The target was a polymerase beta nucleotidyltransferase domain-containing protein from Brachyspira hampsonii.

Target sequence: MPFIQKQIILKKLEKEGANKITIFGSFVKKEKSVFNDKSDIDILVNFKETKSMFEIMRIKNELEQMLSRKVDLVPENSIKDYMIESIEENKEVLL

Starting minibinder sequence: SEKEIGISAAKKAVKYLEKKDYENAIKKMIILYYYLKKYDKKVAKKLDKIFAEFMKGKYIQDEEEQKKHVDKYRKKLIKLMKKWLKEEQ

In silico complex, binder last:
């Protein structure tokens, strides 16, 4: 991932109150989703203060516009620990 | 007006949810949410709670379980927004 795109992600999410930001490749090989939502960039995030899911989706949409790439913005508290462990192969910690 | 934008967003979100077009439905529900957050916090909270449960479906690994979960909360989202629309008209 280009340095410029990493800086965009870091600055935007820090401004929104993120205190943990990790870019990863994908979740474990579950291919089909009823959401039909393919992402180019997957971000595991934690916020200092709990955000509504609508606020998280707003931030995701703004990141997609800034990057011109599809983003999946995943709050840590929305997934199980074994799914967090599954991302170790391609992870990059930004914050 | 903000109210007209909120009502339009709710109507469109319901139609997109009925078609299972979730990307477009979510975009409209975000617009509706920010209107409700300003003007009807009780409905905003109800909408947010149901939406958070709906989005948990994204991470359900079993395909049949995911379909059942998503369909359940899709119907709850539609029901809440239709009720709100009826009261606002």
């Amino acid at each position: 991932m280009p340095f410029i795109q990493k800086q965009i992600i870091l600055k935007k999410l820090e401004k929104e109150g993120a205190n943990k930001i990790t870019i990863f490749g994908s979740f474990v090989k579950k291919e089909k989703s009823v959401f039909n939502d393919k992402s180019d960039i997957d971000i595991l995030v934690n916020f200092k203060e709990t955000k509504s899911m609508f606020e998280i989706m707003r931030i995701k949409n703004e990141l997609e516009q800034m990057l011109s790439r599809k983003v999946d913005l995943v709050p840590e508290n929305s997934i199980k620990d074994y799914m967090i462990e599954s991302i170790e192969e391609n992870k990059e910690v930004l914050l | 007006s903000e109210k007209e934008i909120g009502i339009s967003a709710a109507k469109k979100a319901v139609k997109y949810l009925e078609k299972k077009d979730y990307e477009n439905a979510i975009k409209k529900m975000i617009i509706l949410y920010y209107y409700l957050k300003k003007y009807d916090k009780k409905v905003a909270k109800k909408l947010d709670k149901i939406f958070a449960e709906f989005m948990k479906g994204k991470y359900i690994q079993d395909e049949e379980e995911q379909k059942k979960h998503v369909d359940k909360y899709r119907k709850k989202l539609i029901k809440l927004m239709k009720k709100w629309l009826k009261e606002e008209q």

Every structure and every effect on binding described here came from computation, not from experiment.

## Mutant 1: Lys37→Pro and Ile60→Val

Swapping Lys37→Pro in the binder's helix 2 and Ile60→Val in the loop after helix 3 lowered predicted affinity relative to the starting design, which remained the incumbent. Lys37 had formed a salt bridge with target Glu55, and the backbone of Ile60 had hydrogen-bonded to target Lys30. Neither replacement held a steady contact, and binder Tyr34 lost target Arg58. Proline lacks a charge and disrupts helices, but its share of the damage was not isolated.

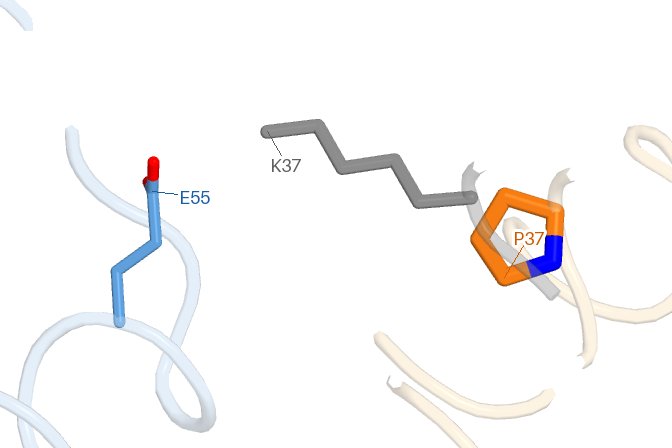
Lys37→Pro beside target Glu55, with the old side chain in gray, the new one in orange and target residues in blue. The close-ups each come from a single predicted structure, whose polar contacts are dashed; a bond that most other predictions lack is treated as absent in the text.

## Mutant 2: Phe51→Leu

Phe51→Leu, in helix 3, scored far below the incumbent. The phenylalanine had lain against target Met53, Phe54 and Met57, whereas leucine no longer reached Met57. Binder Ile30 also lost Met57, and Tyr34 lost target Arg58. The smaller side chain probably underfilled this hydrophobic patch and unsettled neighboring contacts.

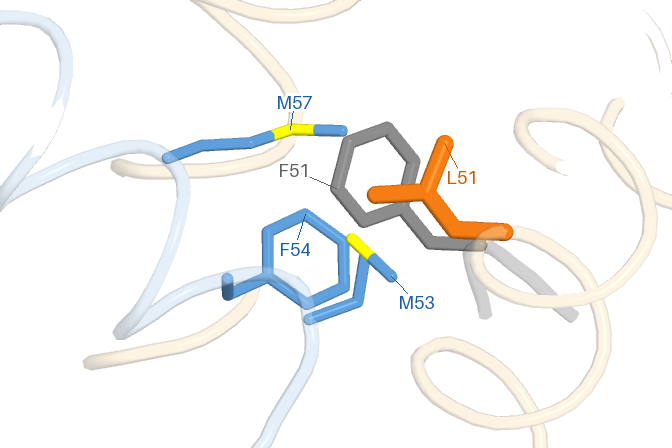
Phe51→Leu with target Met53, Phe54 and Met57.

## Mutant 3: Asp48→Tyr

The helix 3 swap Asp48→Tyr was predicted to be severely damaging. Aspartate had fitted against target Ser52 and Phe54 while hydrogen-bonding to the backbone of Met53. The mutant could not be placed on the target with confidence, so its contacts were unknown. A bulky ring may not fit where a short polar group meets the target's main chain.

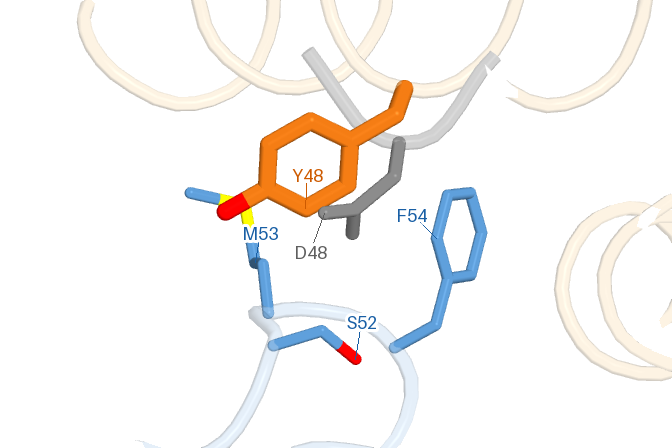
Asp48→Tyr with target Ser52, Met53 and Phe54.

## Mutant 4: Ile26→Leu and Met55→Ser

Together, Ile26→Leu in helix 2 and Met55→Ser in helix 3 were predicted to destabilize the complex. Leu26 kept its contact with target Met57 and added Phe54. Met55 had spanned target Phe35, Met53 and Met57, but serine reached only Met53, and binder Tyr59 lost its hydrogen bond to target Asp72. Reduced hydrophobic coverage was a plausible cause, although neither swap was tested alone.

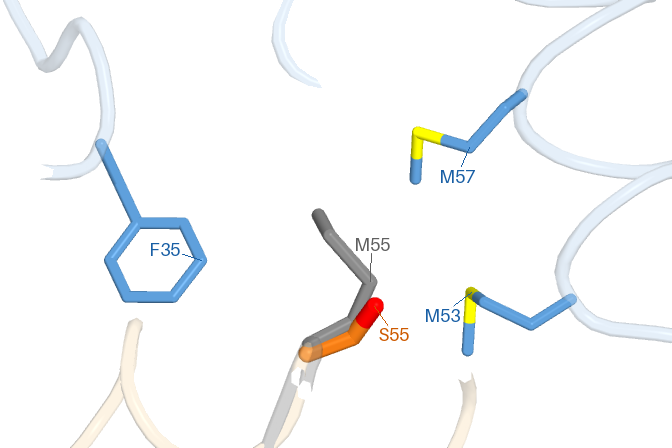
Met55→Ser with target Phe35, Met53 and Met57.

## Mutant 5: Asp48→Asn and Gln66→Glu

With Asp48→Asn in helix 3 and Gln66→Glu in helix 4, predicted affinity was higher, and this mutant became the incumbent. Asn48, similar in shape to aspartate, made the same contacts. Glu66 preserved glutamine's hydrogen bonds to target Ser33 and the Val34 backbone, and added a salt bridge to Lys30. That charge pair offered a likely explanation, though the gain belonged to the swaps jointly.

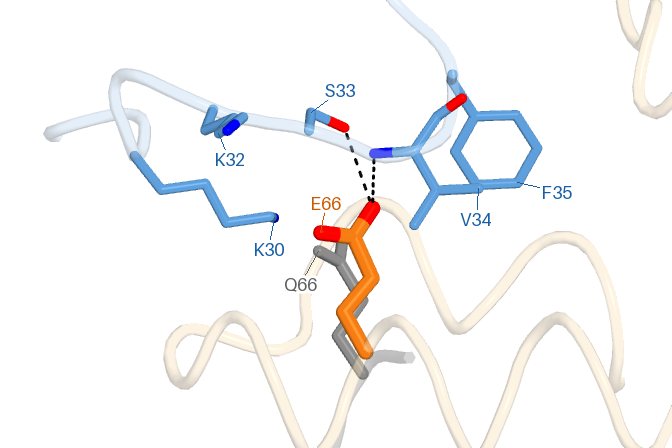
Gln66→Glu with target Lys30, Lys32, Ser33, Val34 and Phe35.

## Mutant 6: Asn48→Thr and Ile60→Arg

A mutant carrying Asn48→Thr in helix 3 and Ile60→Arg in the loop scored far below the incumbent. The binder adopted a different pose, in which residue 48 left target Ser52, Met53 and Phe54 for Lys80, Tyr82 and Met83. Arg60 lost the backbone bond to target Lys30 and found no lasting partner. Branched threonine may have fitted the original site poorly, but either swap could have caused the move.

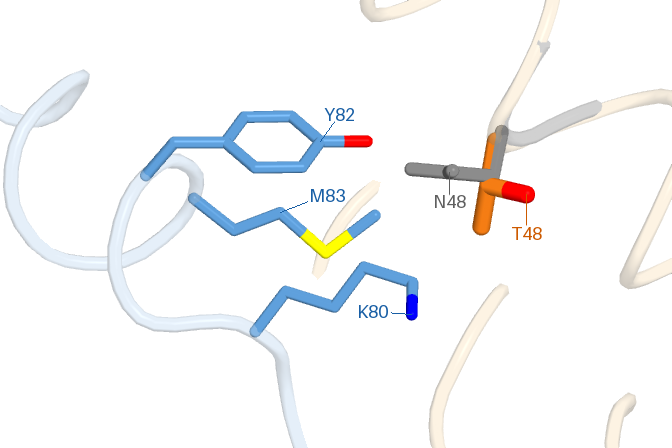
Asn48→Thr with target Lys80, Tyr82 and Met83, the old binder being laid onto the new pose.

## Mutant 7: Met29→Ala

Shortening a helix 2 side chain with Met29→Ala gave lower predicted affinity. Both residues touched target Phe54, so a change of partners did not explain the result. Alanine may have covered less of the ring or given less support to the binder's own core.

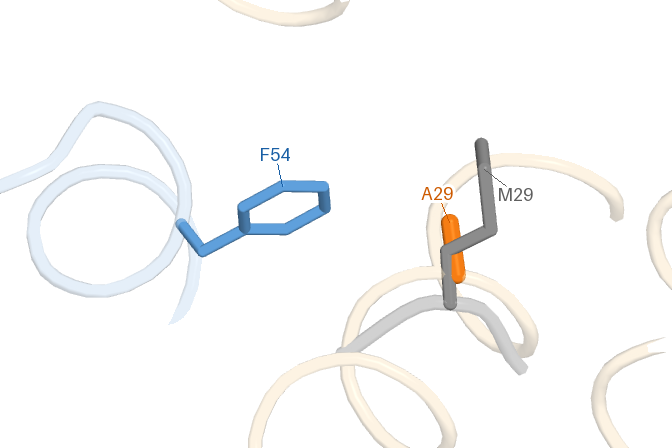
Met29→Ala beside target Phe54.

## Mutant 8: Gln61→Leu

Gln61→Leu, in the loop between helices 3 and 4, was predicted to be advantageous and was carried forward. Glutamine had only grazed target Val28, Lys30 and Met83, whereas leucine settled against Tyr82. A nonpolar side chain on this aromatic ring probably buried surface that the polar amide had left underused.

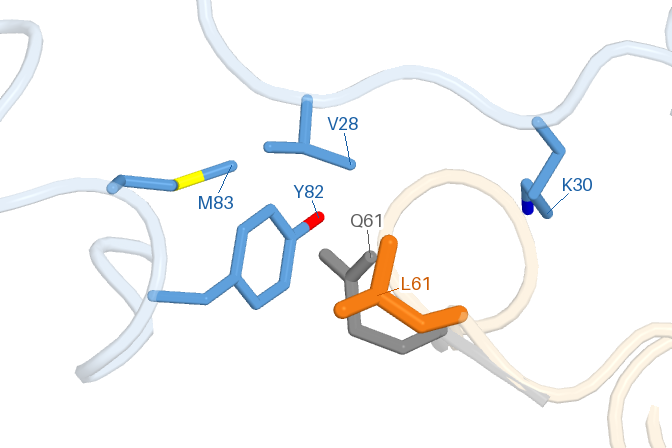
Gln61→Leu with target Val28, Lys30, Tyr82 and Met83.

## Mutant 9: Leu47→Phe and Lys58→His

The helix 3 pair Leu47→Phe and Lys58→His scored below the incumbent. Residue 47 still lay against target Phe54. His58 kept lysine's packing against target Phe35 and its backbone bond to Lys30, but made hydrogen bonds to Asp37 and Asp72 in place of salt bridges. Binder Tyr59 also lost target Val74. This mutant alone could not distinguish crowding at position 47 from weaker charge pairing at 58.

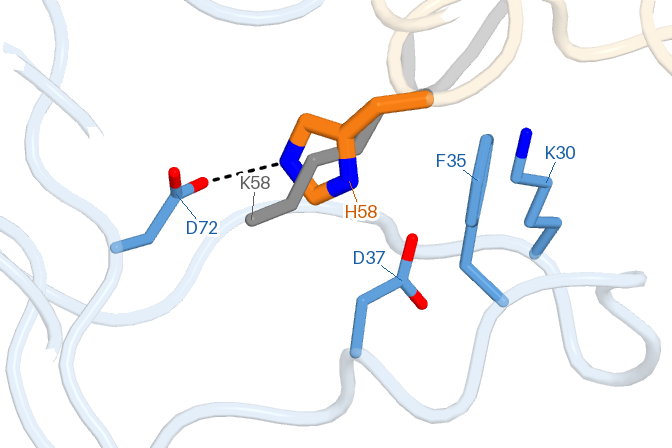
Lys58→His with target Lys30, Phe35, Asp37 and Asp72.

## Mutant 10: Lys37→Glu and Glu66→Gln

Predicted affinity was much lower with Lys37→Glu in helix 2 and Glu66→Gln in helix 4. Glu37 lost the salt bridge to target Glu55 and probably faced repulsion from it. Gln66 met target Lys30 with only a hydrogen bond, and binder Met55 slipped off target Phe35 and Met57. The result suggested that complementary charges mattered, without showing which mattered more.

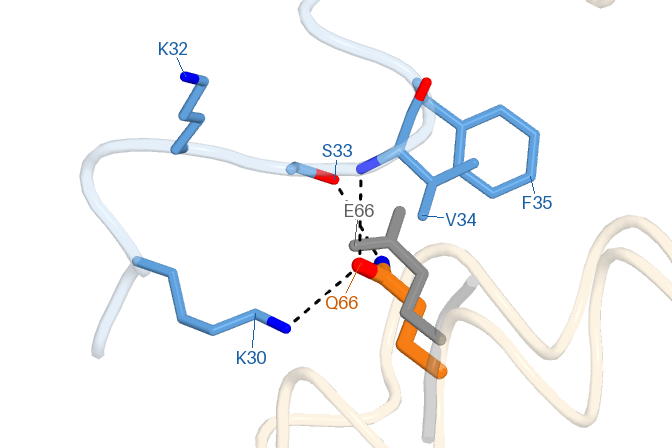
Glu66→Gln with target Lys30, Lys32, Ser33, Val34 and Phe35.

## Mutant 11: Lys58→His

On its own, Lys58→His was predicted to be tolerated, with no clear gain, so the incumbent stayed. Histidine gave up the salt bridges but remained against target Phe35, and it both packed against and hydrogen-bonded to Asp72. These contacts may have offset the loss, even though binder Tyr59 no longer bonded to Asp72. The decline in mutant 9 therefore seemed to involve Phe47, alone or in combination.

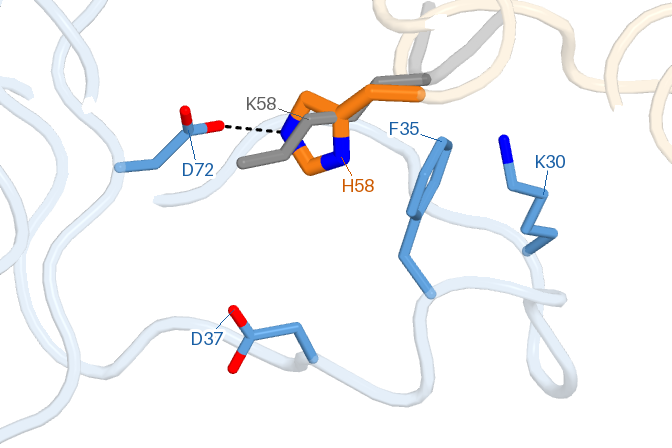
Lys58→His with target Lys30, Phe35, Asp37 and Asp72.

## Mutant 12: Lys58→Leu and Leu61→Lys

Lys58→Leu in helix 3, combined with Leu61→Lys in the loop, was predicted to destabilize the complex greatly. Leu58 still met target Phe35 but, unlike lysine or histidine, offered no polar group to Asp37 and Asp72. Lys61 stayed against target Tyr82, though with a charged tip. Stranded aspartates and a less hydrophobic loop could each have contributed.

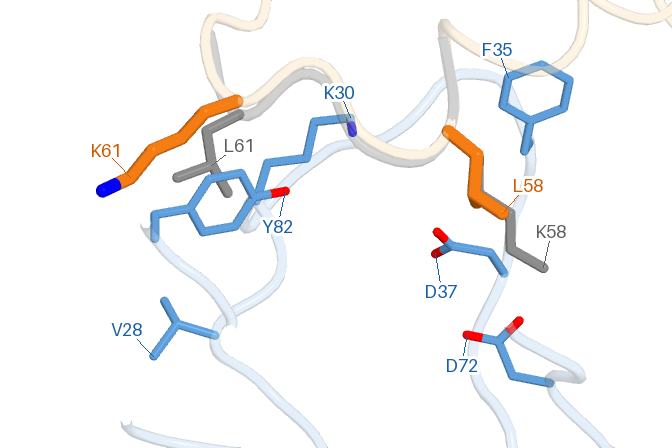
Lys58→Leu and Leu61→Lys with target Val28, Lys30, Phe35, Asp37, Asp72 and Tyr82.

## Mutant 13: Ala52→His and Leu61→Phe

Introducing Ala52→His in helix 3 and Leu61→Phe in the loop lowered predicted affinity. His52 pressed against target Met53, which alanine had only brushed, while binder Asn48 lost a hydrogen bond that it made in the incumbent to the backbone of target Phe54. Phe61 left target Tyr82 for Val28. Either larger side chain may have disturbed the fit.

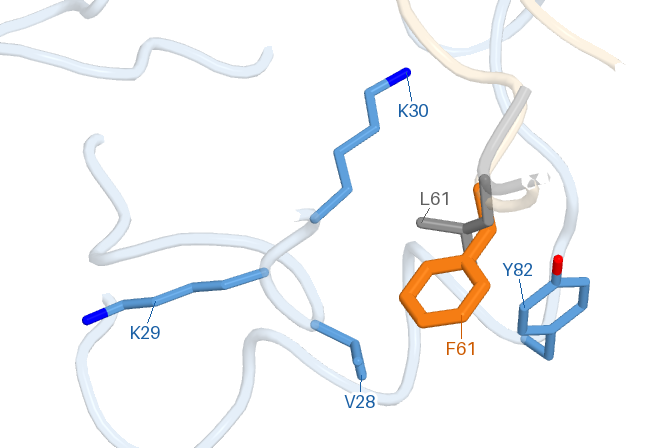
Leu61→Phe with target Val28, Lys29, Lys30 and Tyr82.

## Mutant 14: Asn48→Asp and Met55→Tyr

The mutant with Asn48→Asp and Met55→Tyr, both in helix 3, scored about level with the incumbent and was not kept. Asp48 retained the hydrogen bonds to the backbone of target Met53 and Phe54. Tyr55 covered target Phe35, Met53 and Met57, as methionine had. Both swaps apparently preserved the chemistry needed, although opposing effects could have cancelled.

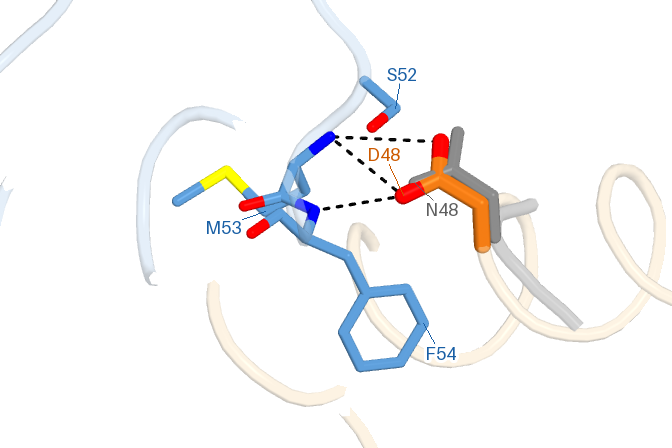
Asn48→Asp with target Ser52, Met53 and Phe54.

## Mutant 15: Glu23→Met

Glu23→Met, in helix 2, left predicted affinity essentially unchanged and was not adopted. A salt bridge to target Lys70 gave way to packing against Asp37. Binder Ile26 gained target Phe35, while Glu63 lost target Lys32. Either these changes balanced or the salt bridge had contributed little.

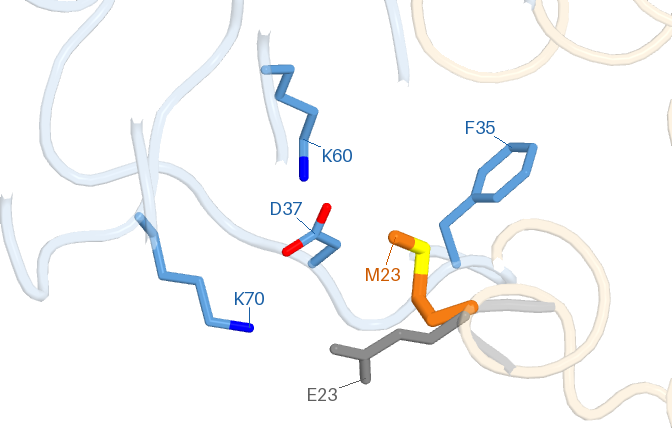
Glu23→Met with target Phe35, Asp37, Lys60 and Lys70.

## Mutant 16: Met29→Phe and Lys58→Gly

Pairing Met29→Phe in helix 2 with Lys58→Gly in helix 3 was predicted to be highly damaging. No reliable placement of the binder emerged, so the new contacts could not be read. Glycine removed the side chain that had met target Phe35, Asp37 and Asp72, and it tends to weaken helices. Phenylalanine may also have crowded methionine's place beside target Phe54.

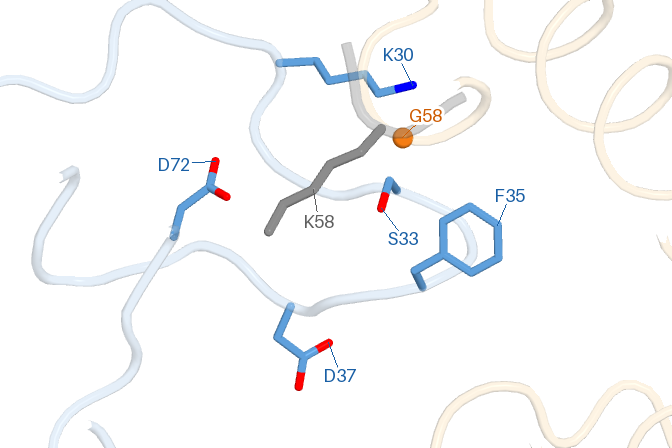
Lys58→Gly with target Lys30, Ser33, Phe35, Asp37 and Asp72.

## Mutant 17: Lys58→Trp

Lys58→Trp scored below the incumbent. Tryptophan kept the packing against target Phe35 but lost the salt bridges to Asp37 and Asp72 and the backbone bond to Lys30. Nearby, binder Met55 lost target Phe35 and Tyr59 lost Val74. Since histidine had been tolerated, the likely trouble was a ring too bulky to fit while engaging the aspartates.

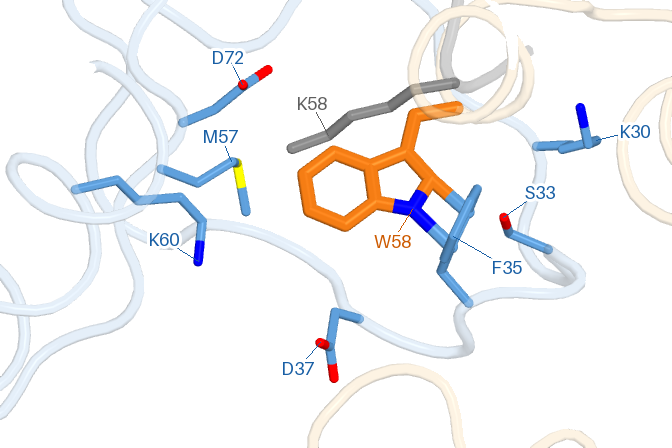
Lys58→Trp with target Lys30, Ser33, Phe35, Asp37, Met57, Lys60 and Asp72.

## Mutant 18: Phe54→Met and Lys58→His

Phe54→Met and Lys58→His, both in the binder's helix 3, were predicted to stabilize the complex, and this mutant became the incumbent. Met54 took over the packing against target Phe35, while His58 lay against Phe35 and Asp72 and hydrogen-bonded to Asp37 and Asp72. Binder Ala52 gained target Met53, and Tyr59 gained Ser78 but lost its bond to Asp72. Because His58 alone had been neutral, the gain appeared to require Met54. Its flexibility may have improved the fit or made room for histidine, but it was never tested alone.

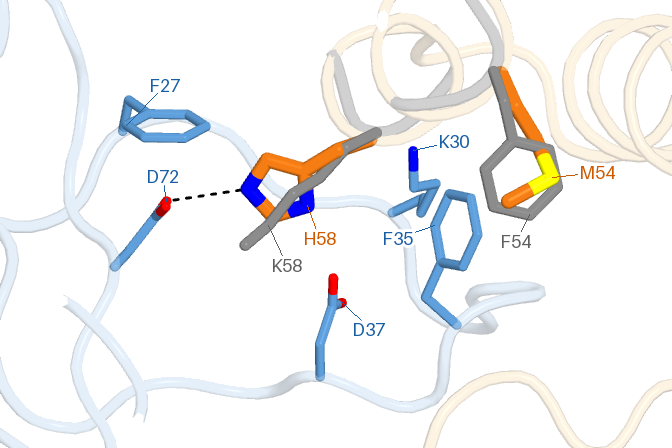
Lys58→His and Phe54→Met with target Phe27, Lys30, Phe35, Asp37 and Asp72.

## The final design

Mutant 18 was the best design overall. It carried Asp48→Asn, Phe54→Met, Lys58→His, Gln61→Leu and Gln66→Glu, had a confidently modelled interface, and scored far above the starting design.

Final sequence: SEKEIGISAAKKAVKYLEKKDYENAIKKMIILYYYLKKYDKKVAKKLNKIFAEMMKGHYILDEEEEKKHVDKYRKKLIKLMKKWLKEEQ

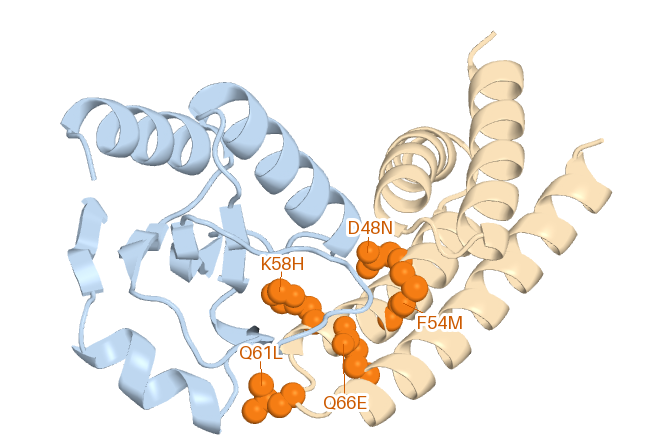
The whole final complex, with the target in pale blue, the binder in pale orange and side chains that differ from the start as orange spheres.

The predictions favored generous hydrophobic coverage of target Met53, Phe54 and Met57, supplied by binder Phe51, Met29 and a large side chain at 55, either methionine or tyrosine. Beside this patch, they favored asparagine or aspartate at binder position 48 to hydrogen-bond with the target backbone. Around target Phe35, the preferred arrangement paired binder Met54 with His58, and position 58 did best with histidine or lysine, which could also engage target Asp37 and Asp72. Binder Leu61 suited target Tyr82, and the best designs set binder Lys37 and Glu66 opposite target Glu55 and Lys30.

The predictions argued against smaller side chains at binder positions 29 and 51, and against bulky rings at 48 and 58. On the weaker evidence of paired swaps, they also discouraged phenylalanine at 47, serine at 55, leucine or glycine at 58, replacing Ile60 or Leu61, and removing the complementary charges at 37 and 66.